# Design review: a minibinder for a putative pre-16S rRNA nuclease

The target was a putative pre-16S rRNA nuclease from a Chloroflexota bacterium.

Target sequence: MLKIKMNILSIDHGDKRIGFAIGNSIRKISTPLTQITNSSLDFVISQIKSLIIQYEIEQIIIGIPFNEDGGDSLQSLKVRDFANIIKTELNLVVLGVDERFSSIDSEKLLIDIDVSRKKRKKSLDSLSASIILKRYFNNEECVRL

Starting binder: SENRYVSTAFRYTNRAQEAIEAGDYARGRRIARRYRRFLRRNASKLSEPWRKLFRRIAKKIERFLAAQ

Co-folded model of the target and the binder:
Amino acid sequence: MLKIKMNILSIDHGDKRIGFAIGNSIRKISTPLTQITNSSLDFVISQIKSLIIQYEIEQIIIGIPFNEDGGDSLQSLKVRDFANIIKTELNLVVLGVDERFSSIDSEKLLIDIDVSRKKRKKSLDSLSASIILKRYFNNEECVRL
Amino acid sequence: SENRYVSTAFRYTNRAQEAIEAGDYARGRRIARRYRRFLRRNASKLSEPWRKLFRRIAKKIERFLAAQ
């Protein structure tokens, strides 16, 4: 196997809150982390920098809520703007995962994530981030942002 | 500022990973050597957390390429 281990941060970006999850390219296990308030850009960027250092992150995955027809929605444009800020500030690779298409495996993953029952209130957006990362590991197509 | 050096280090990481994914291991090794040199020459421009992170990433890349 000619595969290098990469630590990956997954982001569920919303207007009010931002959720995070981590995993790596070898084990392909998605672990929900924390969520933060989407307050100021400086605060959000500082929190992402802290996560990058703590978990030795080399790549970012972010969910893109496209319209049903594949065009950009209002929310997908906000996600693109956010991803561009990360690229400009850090030059870190950001990949988008299309949120329109739920596979049958995505439904099974939701059932299997037992942590959500114990930490649902505080981890709702981080659970969403872990699902986004799991879909990436299941070979769903990504867009380089 | 420190952001410029952080951004440059991630660019080295990105370029090395792209070479590895393309199977261009000779180019990957050249990038990894320049990455290590960059980190050594600019150690004072990076705070300890960033310096430690990039040294670990650069070593990982070098070890992977040496095995190819």

All structures and changes in binding described here were computed, not measured.

Variant 1. The binder first received p.Phe10Leu/p.Ile57Val/p.Lys60Arg. Phe10, in helix 1, had rested on target Leu92. In helix 3, Ile57 had touched target Glu58, while Lys60 had lain against Ile4, hydrogen-bonded to the Lys5 backbone and formed a salt bridge with Glu58. Predicted binding was far weaker. No reliable pose emerged, possibly because two hydrophobic side chains shrank at once, and the starting binder remained the working design.

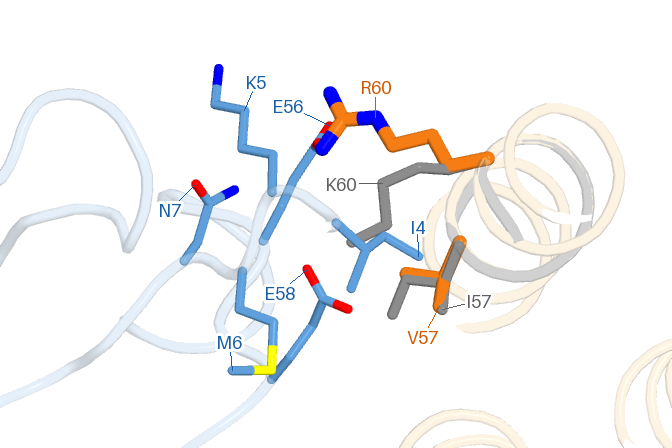
Binder swaps p.Lys60Arg/p.Ile57Val overlaid on the earlier pose near target Ile4, Lys5 and Glu58, with old side chains gray, new ones orange and target residues blue. Dashes in these pictures mark polar contacts in a single prediction; some don't hold up in repeat predictions, and the text doesn't count them.

Variant 2. The swap p.Ser7Ala replaced a helix 1 serine that only grazed target Glu89, Leu90 and Asn91. The variant ranked about level with the working design and was not adopted. Ala7 settled against Leu90, a contact apparently too small to matter here.

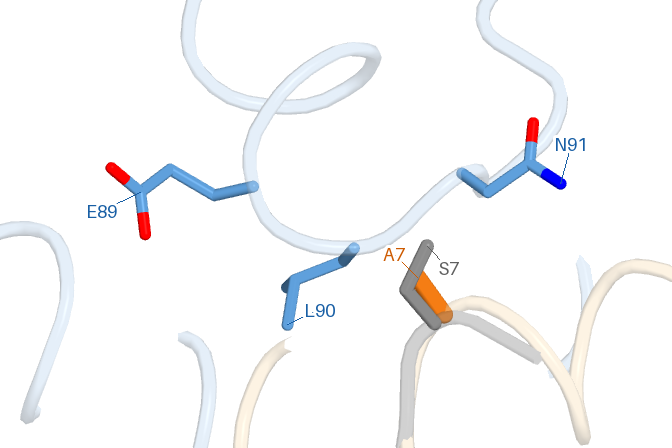
Binder p.Ser7Ala beside target Glu89, Leu90 and Asn91.

Variant 3. In p.Glu21Trp/p.Leu53Arg/p.Phe64Met, helix 1's Glu21 had lacked a steady partner. Helix 3's Leu53 had leaned on target Glu56, and Phe64 on Leu2, Lys3 and Ile4. The combination greatly underperformed in silico. Its placement was uncertain, though losing leucine and aromatic packing together may have contributed.

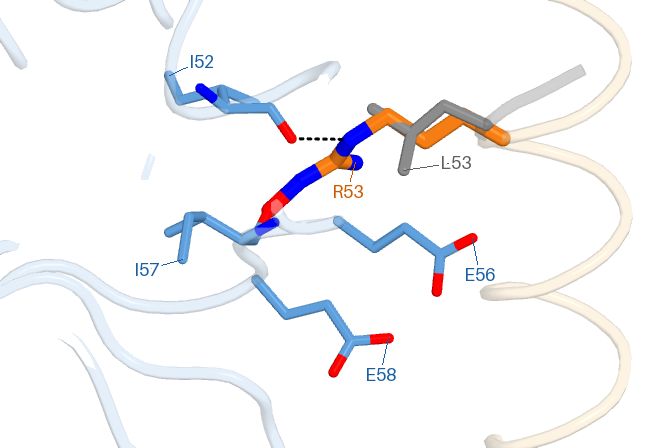
Binder p.Leu53Arg near target Ile52, Glu56, Ile57 and Glu58.

Variant 4. Three helix 3 positions changed in p.Leu53Pro/p.Lys60Arg/p.Ile61Pro. Leu53 had contacted target Glu56, Lys60 had engaged Ile4, Lys5 and Glu58, and Ile61 had brushed Ile4. Predicted affinity decreased sharply. There was no dependable pose, and since proline lacks the amide hydrogen a helix needs, two of them probably disrupted this one.

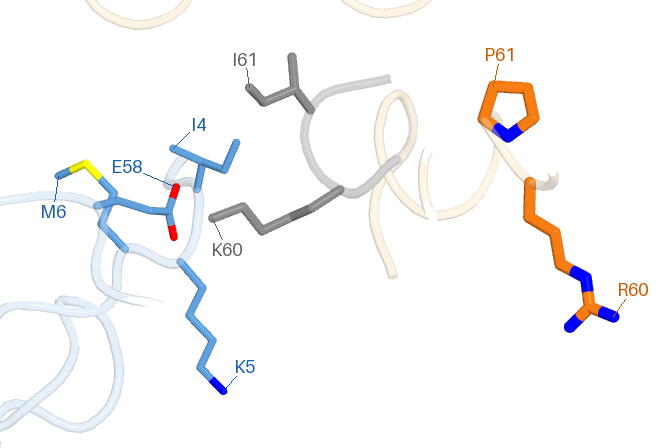
Binder p.Lys60Arg/p.Ile61Pro overlaid on the earlier pose near target Ile4, Lys5 and Glu58.

Variant 5. Next came p.Asn3Asp/p.Ile20Val/p.Ile57Phe. In helix 1, Asn3 had hydrogen-bonded to target Lys49 and Glu89, and Ile20 had skimmed Ile4; helix 3's Ile57 had touched Glu58. This variant outperformed the start in silico and became the working design. Asp3 formed a salt bridge with Lys49, Val20 nestled against Lys3 and Ile4 with a backbone hydrogen bond to Lys3, and Phe57 spanned Glu56 and Glu58. Binder Glu21 gained contacts with target Leu2 and Lys3, including a hydrogen bond to the latter's backbone, while binder Phe64 lost Leu2. Charge pairing, a closer approach of helix 1 and a broader ring could each have helped.

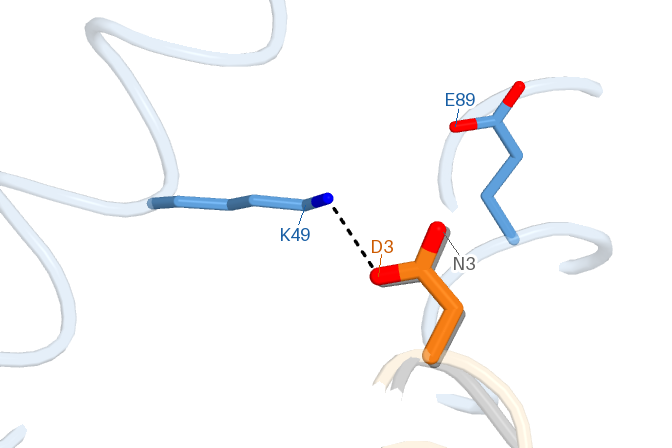
Binder p.Asn3Asp with target Lys49 and Glu89.

Variant 6. The swaps p.Leu53Ala/p.Arg56Gln/p.Phe57Leu all fell in helix 3. All three original residues had contacted target Glu56, Arg56 through a salt bridge, and Phe57 had also covered Glu58. The result was expected to be a much weaker binder. It could not be placed reliably, plausibly because both packing and charge pairing around Glu56 were reduced.

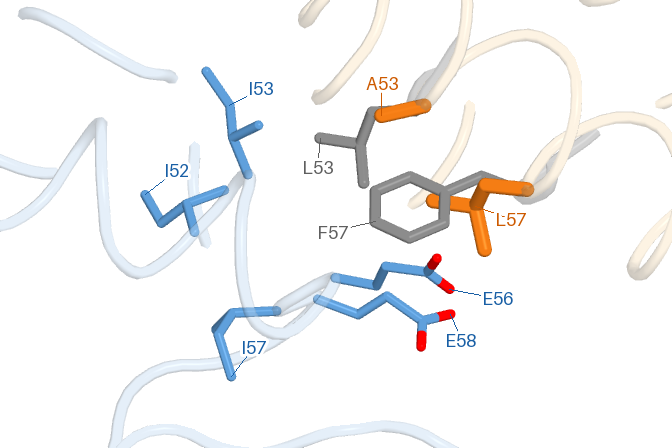
Binder p.Phe57Leu/p.Leu53Ala overlaid on the earlier pose near target Ile53, Glu56 and Glu58.

Variant 7. With p.Phe10Arg/p.Leu53Ala/p.Phe64Leu, the binder exchanged Phe10, which now lay across target Leu90, Asn91 and Leu92, along with Leu53 on Glu56 and Phe64 on Lys3 and Ile4. It ranked far worse. No clear pose was found; a charge among the target's leucines and two smaller side chains in helix 3 were all possible causes.

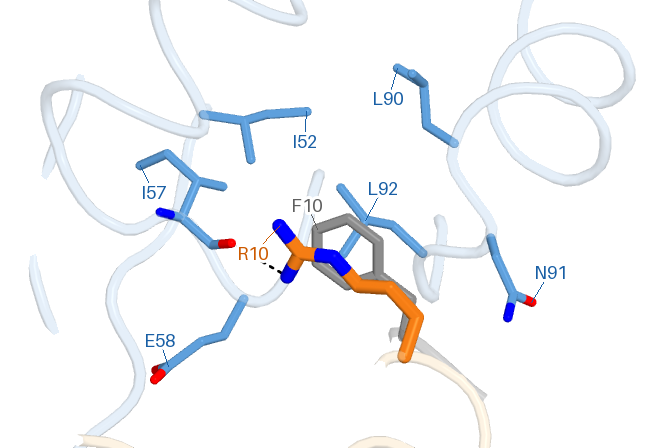
Binder p.Phe10Arg near target Ile52, Ile57, Leu90 and Leu92.

Variant 8. The single swap p.Trp50Tyr changed a helix 3 residue that had covered Lys49, Ile52 and Ile53 on a target helix. Predicted binding was much weaker. Tyr50 reached only Ile53, suggesting that this patch needed tryptophan's larger double ring.

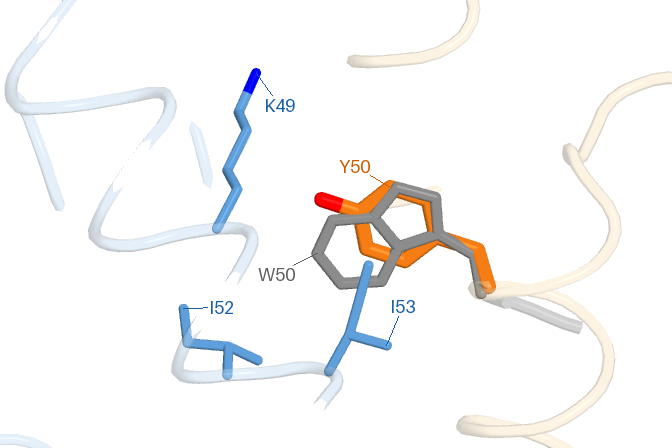
Binder p.Trp50Tyr against target Lys49, Ile52 and Ile53.

Variant 9. In p.Asn14Tyr/p.Trp50Thr/p.Arg56Met, helix 1's Asn14 had hydrogen-bonded to the backbone of target Asn91. Trp50 had covered Lys49, Ile52 and Ile53, and Arg56 had paired with Glu56. Predicted affinity fell steeply. The model gave no trustworthy pose. Threonine offers even less surface than tyrosine at position 50, but the other swaps could also have been costly.

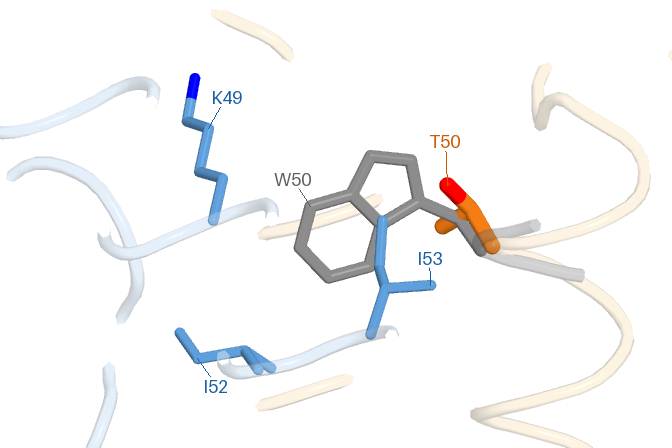
Binder p.Trp50Thr overlaid on the earlier pose near target Lys49, Ile52 and Ile53.

Variant 10. The swap p.Phe57Tyr added a hydroxyl to the ring lying on target Glu56 and Glu58. In silico, it underperformed by a wide margin. No convincing pose remained to explain why, though the hydroxyl may have been crowded or buried without a partner.

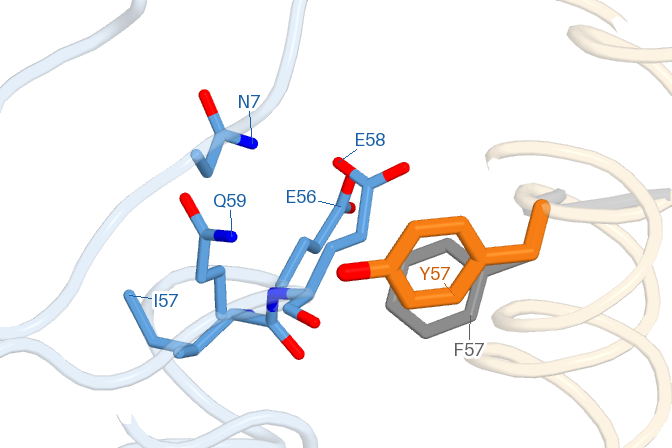
Binder p.Phe57Tyr overlaid on the earlier pose near target Glu56, Ile57 and Glu58.

Variant 11. The swap p.Ser7Ala returned, now on a background where Ser7 hydrogen-bonded to target Asn91 through both backbone and side chain. Predicted affinity increased, and this became the working design. Ala7 kept the backbone bond and fitted against Leu90 and Asn91. Alanine suits helices and nonpolar neighbors, but given the level result in variant 2, the benefit seemed to depend on the swaps from variant 5.

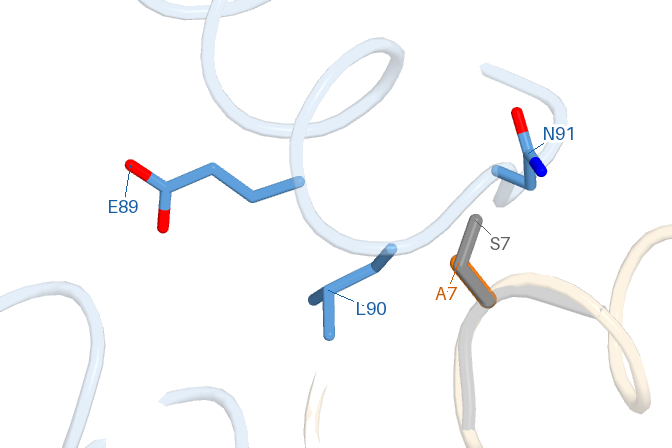
Binder p.Ser7Ala next to target Glu89, Leu90 and Asn91.

Variant 12. In p.Thr8Ile/p.Val20Ile/p.Leu53Ala, helix 1's Thr8 had just reached target Asn91, Val20 had engaged Lys3 and Ile4, and Leu53 had rested on Glu56. The variant ranked much worse. Neither Ile8 nor Ala53 held a steady contact, Ile20 only skimmed Ile4, and binder Ala7 lost its packing against target Asn91. Both helices appeared to loosen their hold.

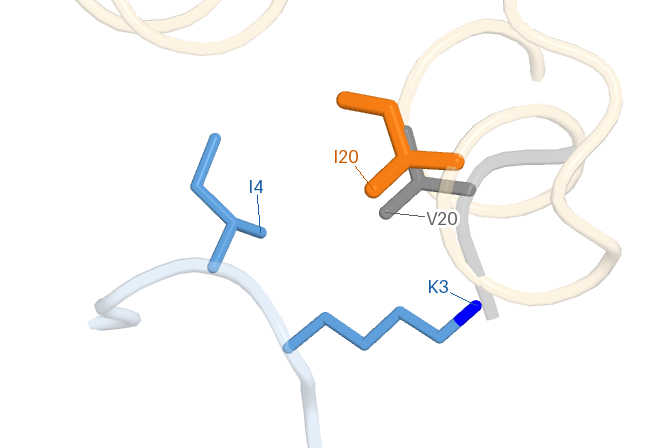
Binder p.Val20Ile beside target Lys3 and Ile4.

Variant 13. The swaps p.Asp3Asn/p.Val20Trp/p.Arg56Asn replaced the salt-bridge partners of target Lys49 and Glu56, plus the valine against Lys3 and Ile4. This was expected to be a far weaker binder. Its pose was unresolved; the missing charges, or tryptophan's bulk at a close contact, might have been responsible.

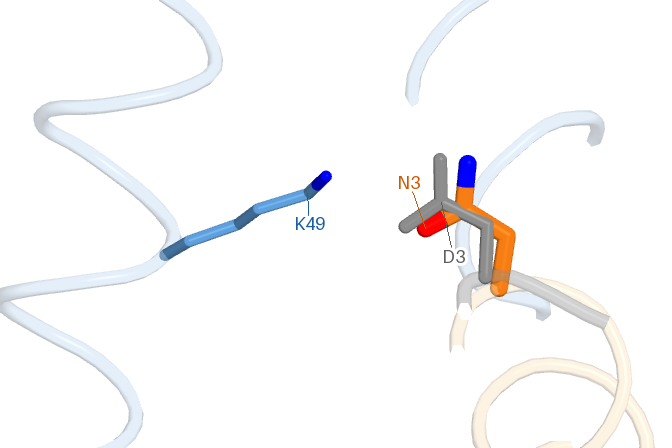
Binder p.Asp3Asn overlaid on the earlier pose near target Lys49.

Variant 14. The set p.Glu21Asp/p.Lys60Ile/p.Phe64Trp faced the target's N-terminal stretch. Glu21 had contacted Leu2 and Lys3, Lys60 had engaged Ile4, Lys5 and Glu58, and Phe64 had lain on Lys3 and Ile4. Predicted binding weakened greatly, with no credible pose. Aspartate may have been too short for the Lys3 backbone, and isoleucine could not reproduce lysine's polar bonds.

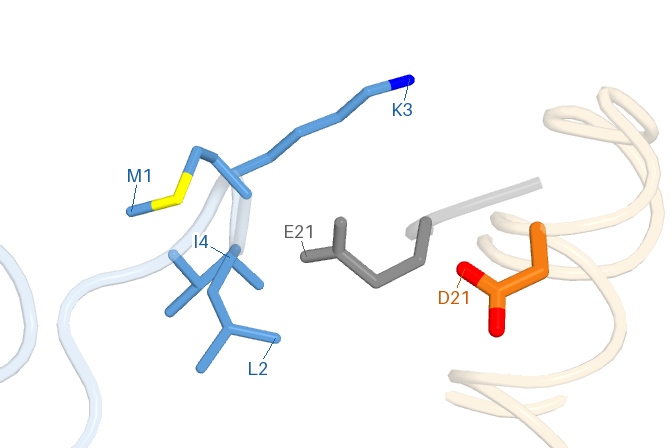
Binder p.Glu21Asp overlaid on the earlier pose near target Leu2, Lys3 and Ile4.

Variant 15. On its own, p.Phe10Thr replaced the ring across target Leu90, Asn91 and Leu92. A large decrease in predicted affinity followed. The binder found no settled placement, probably because small, polar threonine could not cover the leucines.

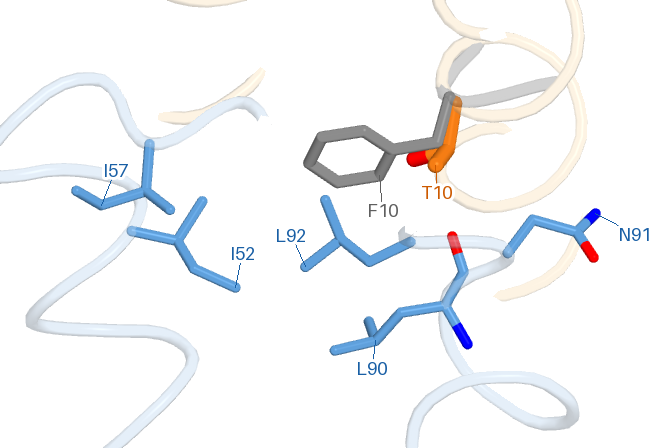
Binder p.Phe10Thr overlaid on the earlier pose near target Ile52, Leu90 and Leu92.

Variant 16. The swap p.Phe57His put a different ring over target Glu56 and Glu58. It ranked far below the working design. His57 retained only Glu58. Together with the tyrosine result, this suggested that the site preferred a nonpolar ring despite its acidic neighbors.

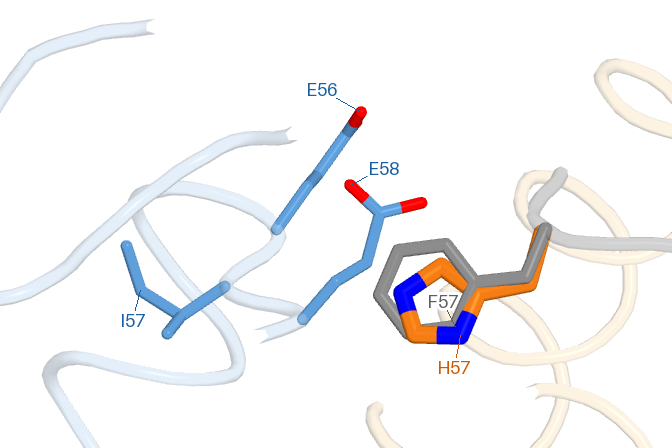
Binder p.Phe57His with target Glu56, Ile57 and Glu58.

The best design was variant 11, carrying p.Asn3Asp/p.Ser7Ala/p.Ile20Val/p.Ile57Phe. It ranked far better than the start, and its interface was predicted with confidence.

Final binder: SEDRYVATAFRYTNRAQEAVEAGDYARGRRIARRYRRFLRRNASKLSEPWRKLFRRFAKKIERFLAAQ

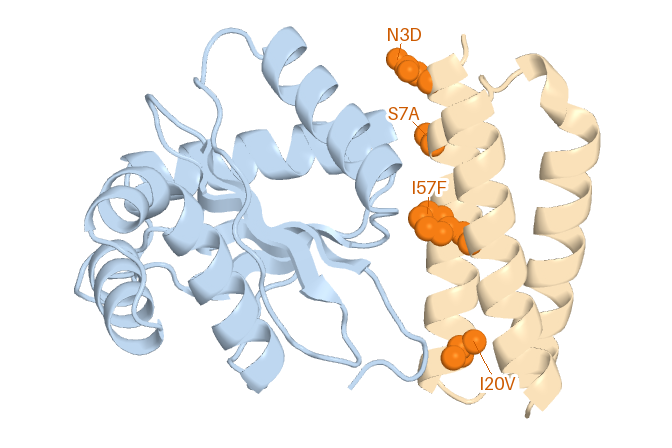
The final complex, with the target pale blue, the binder pale orange and side chains that differ from the start as orange spheres.

The predictions favored three aromatic anchors on the binder: Phe10 on target Leu90 to Leu92, Trp50 on Lys49, Ile52 and Ile53, and Phe57 on Glu56 and Glu58. Single swaps argued against smaller or more polar residues at each. They also favored a small, nonpolar Ala7 against target Leu90 and Asn91, once the earlier swaps were present.

Other preferences were less certain, resting on combined swaps or modelled contacts. Binder Asp3, Glu18, Arg56 and Lys60 complemented the charges of target Lys49, Arg144, Glu56 and Glu58, respectively. Compact Val20, Glu21 and Phe64 held the target's N-terminal stretch, Leu53 supplied hydrophobic bulk against Glu56, and Asn14 bonded to the Asn91 backbone. Designs that removed salt bridges, trimmed Leu53, enlarged Val20 or put prolines into helix 3 all fared poorly in silico, so the predictions favored avoiding those changes.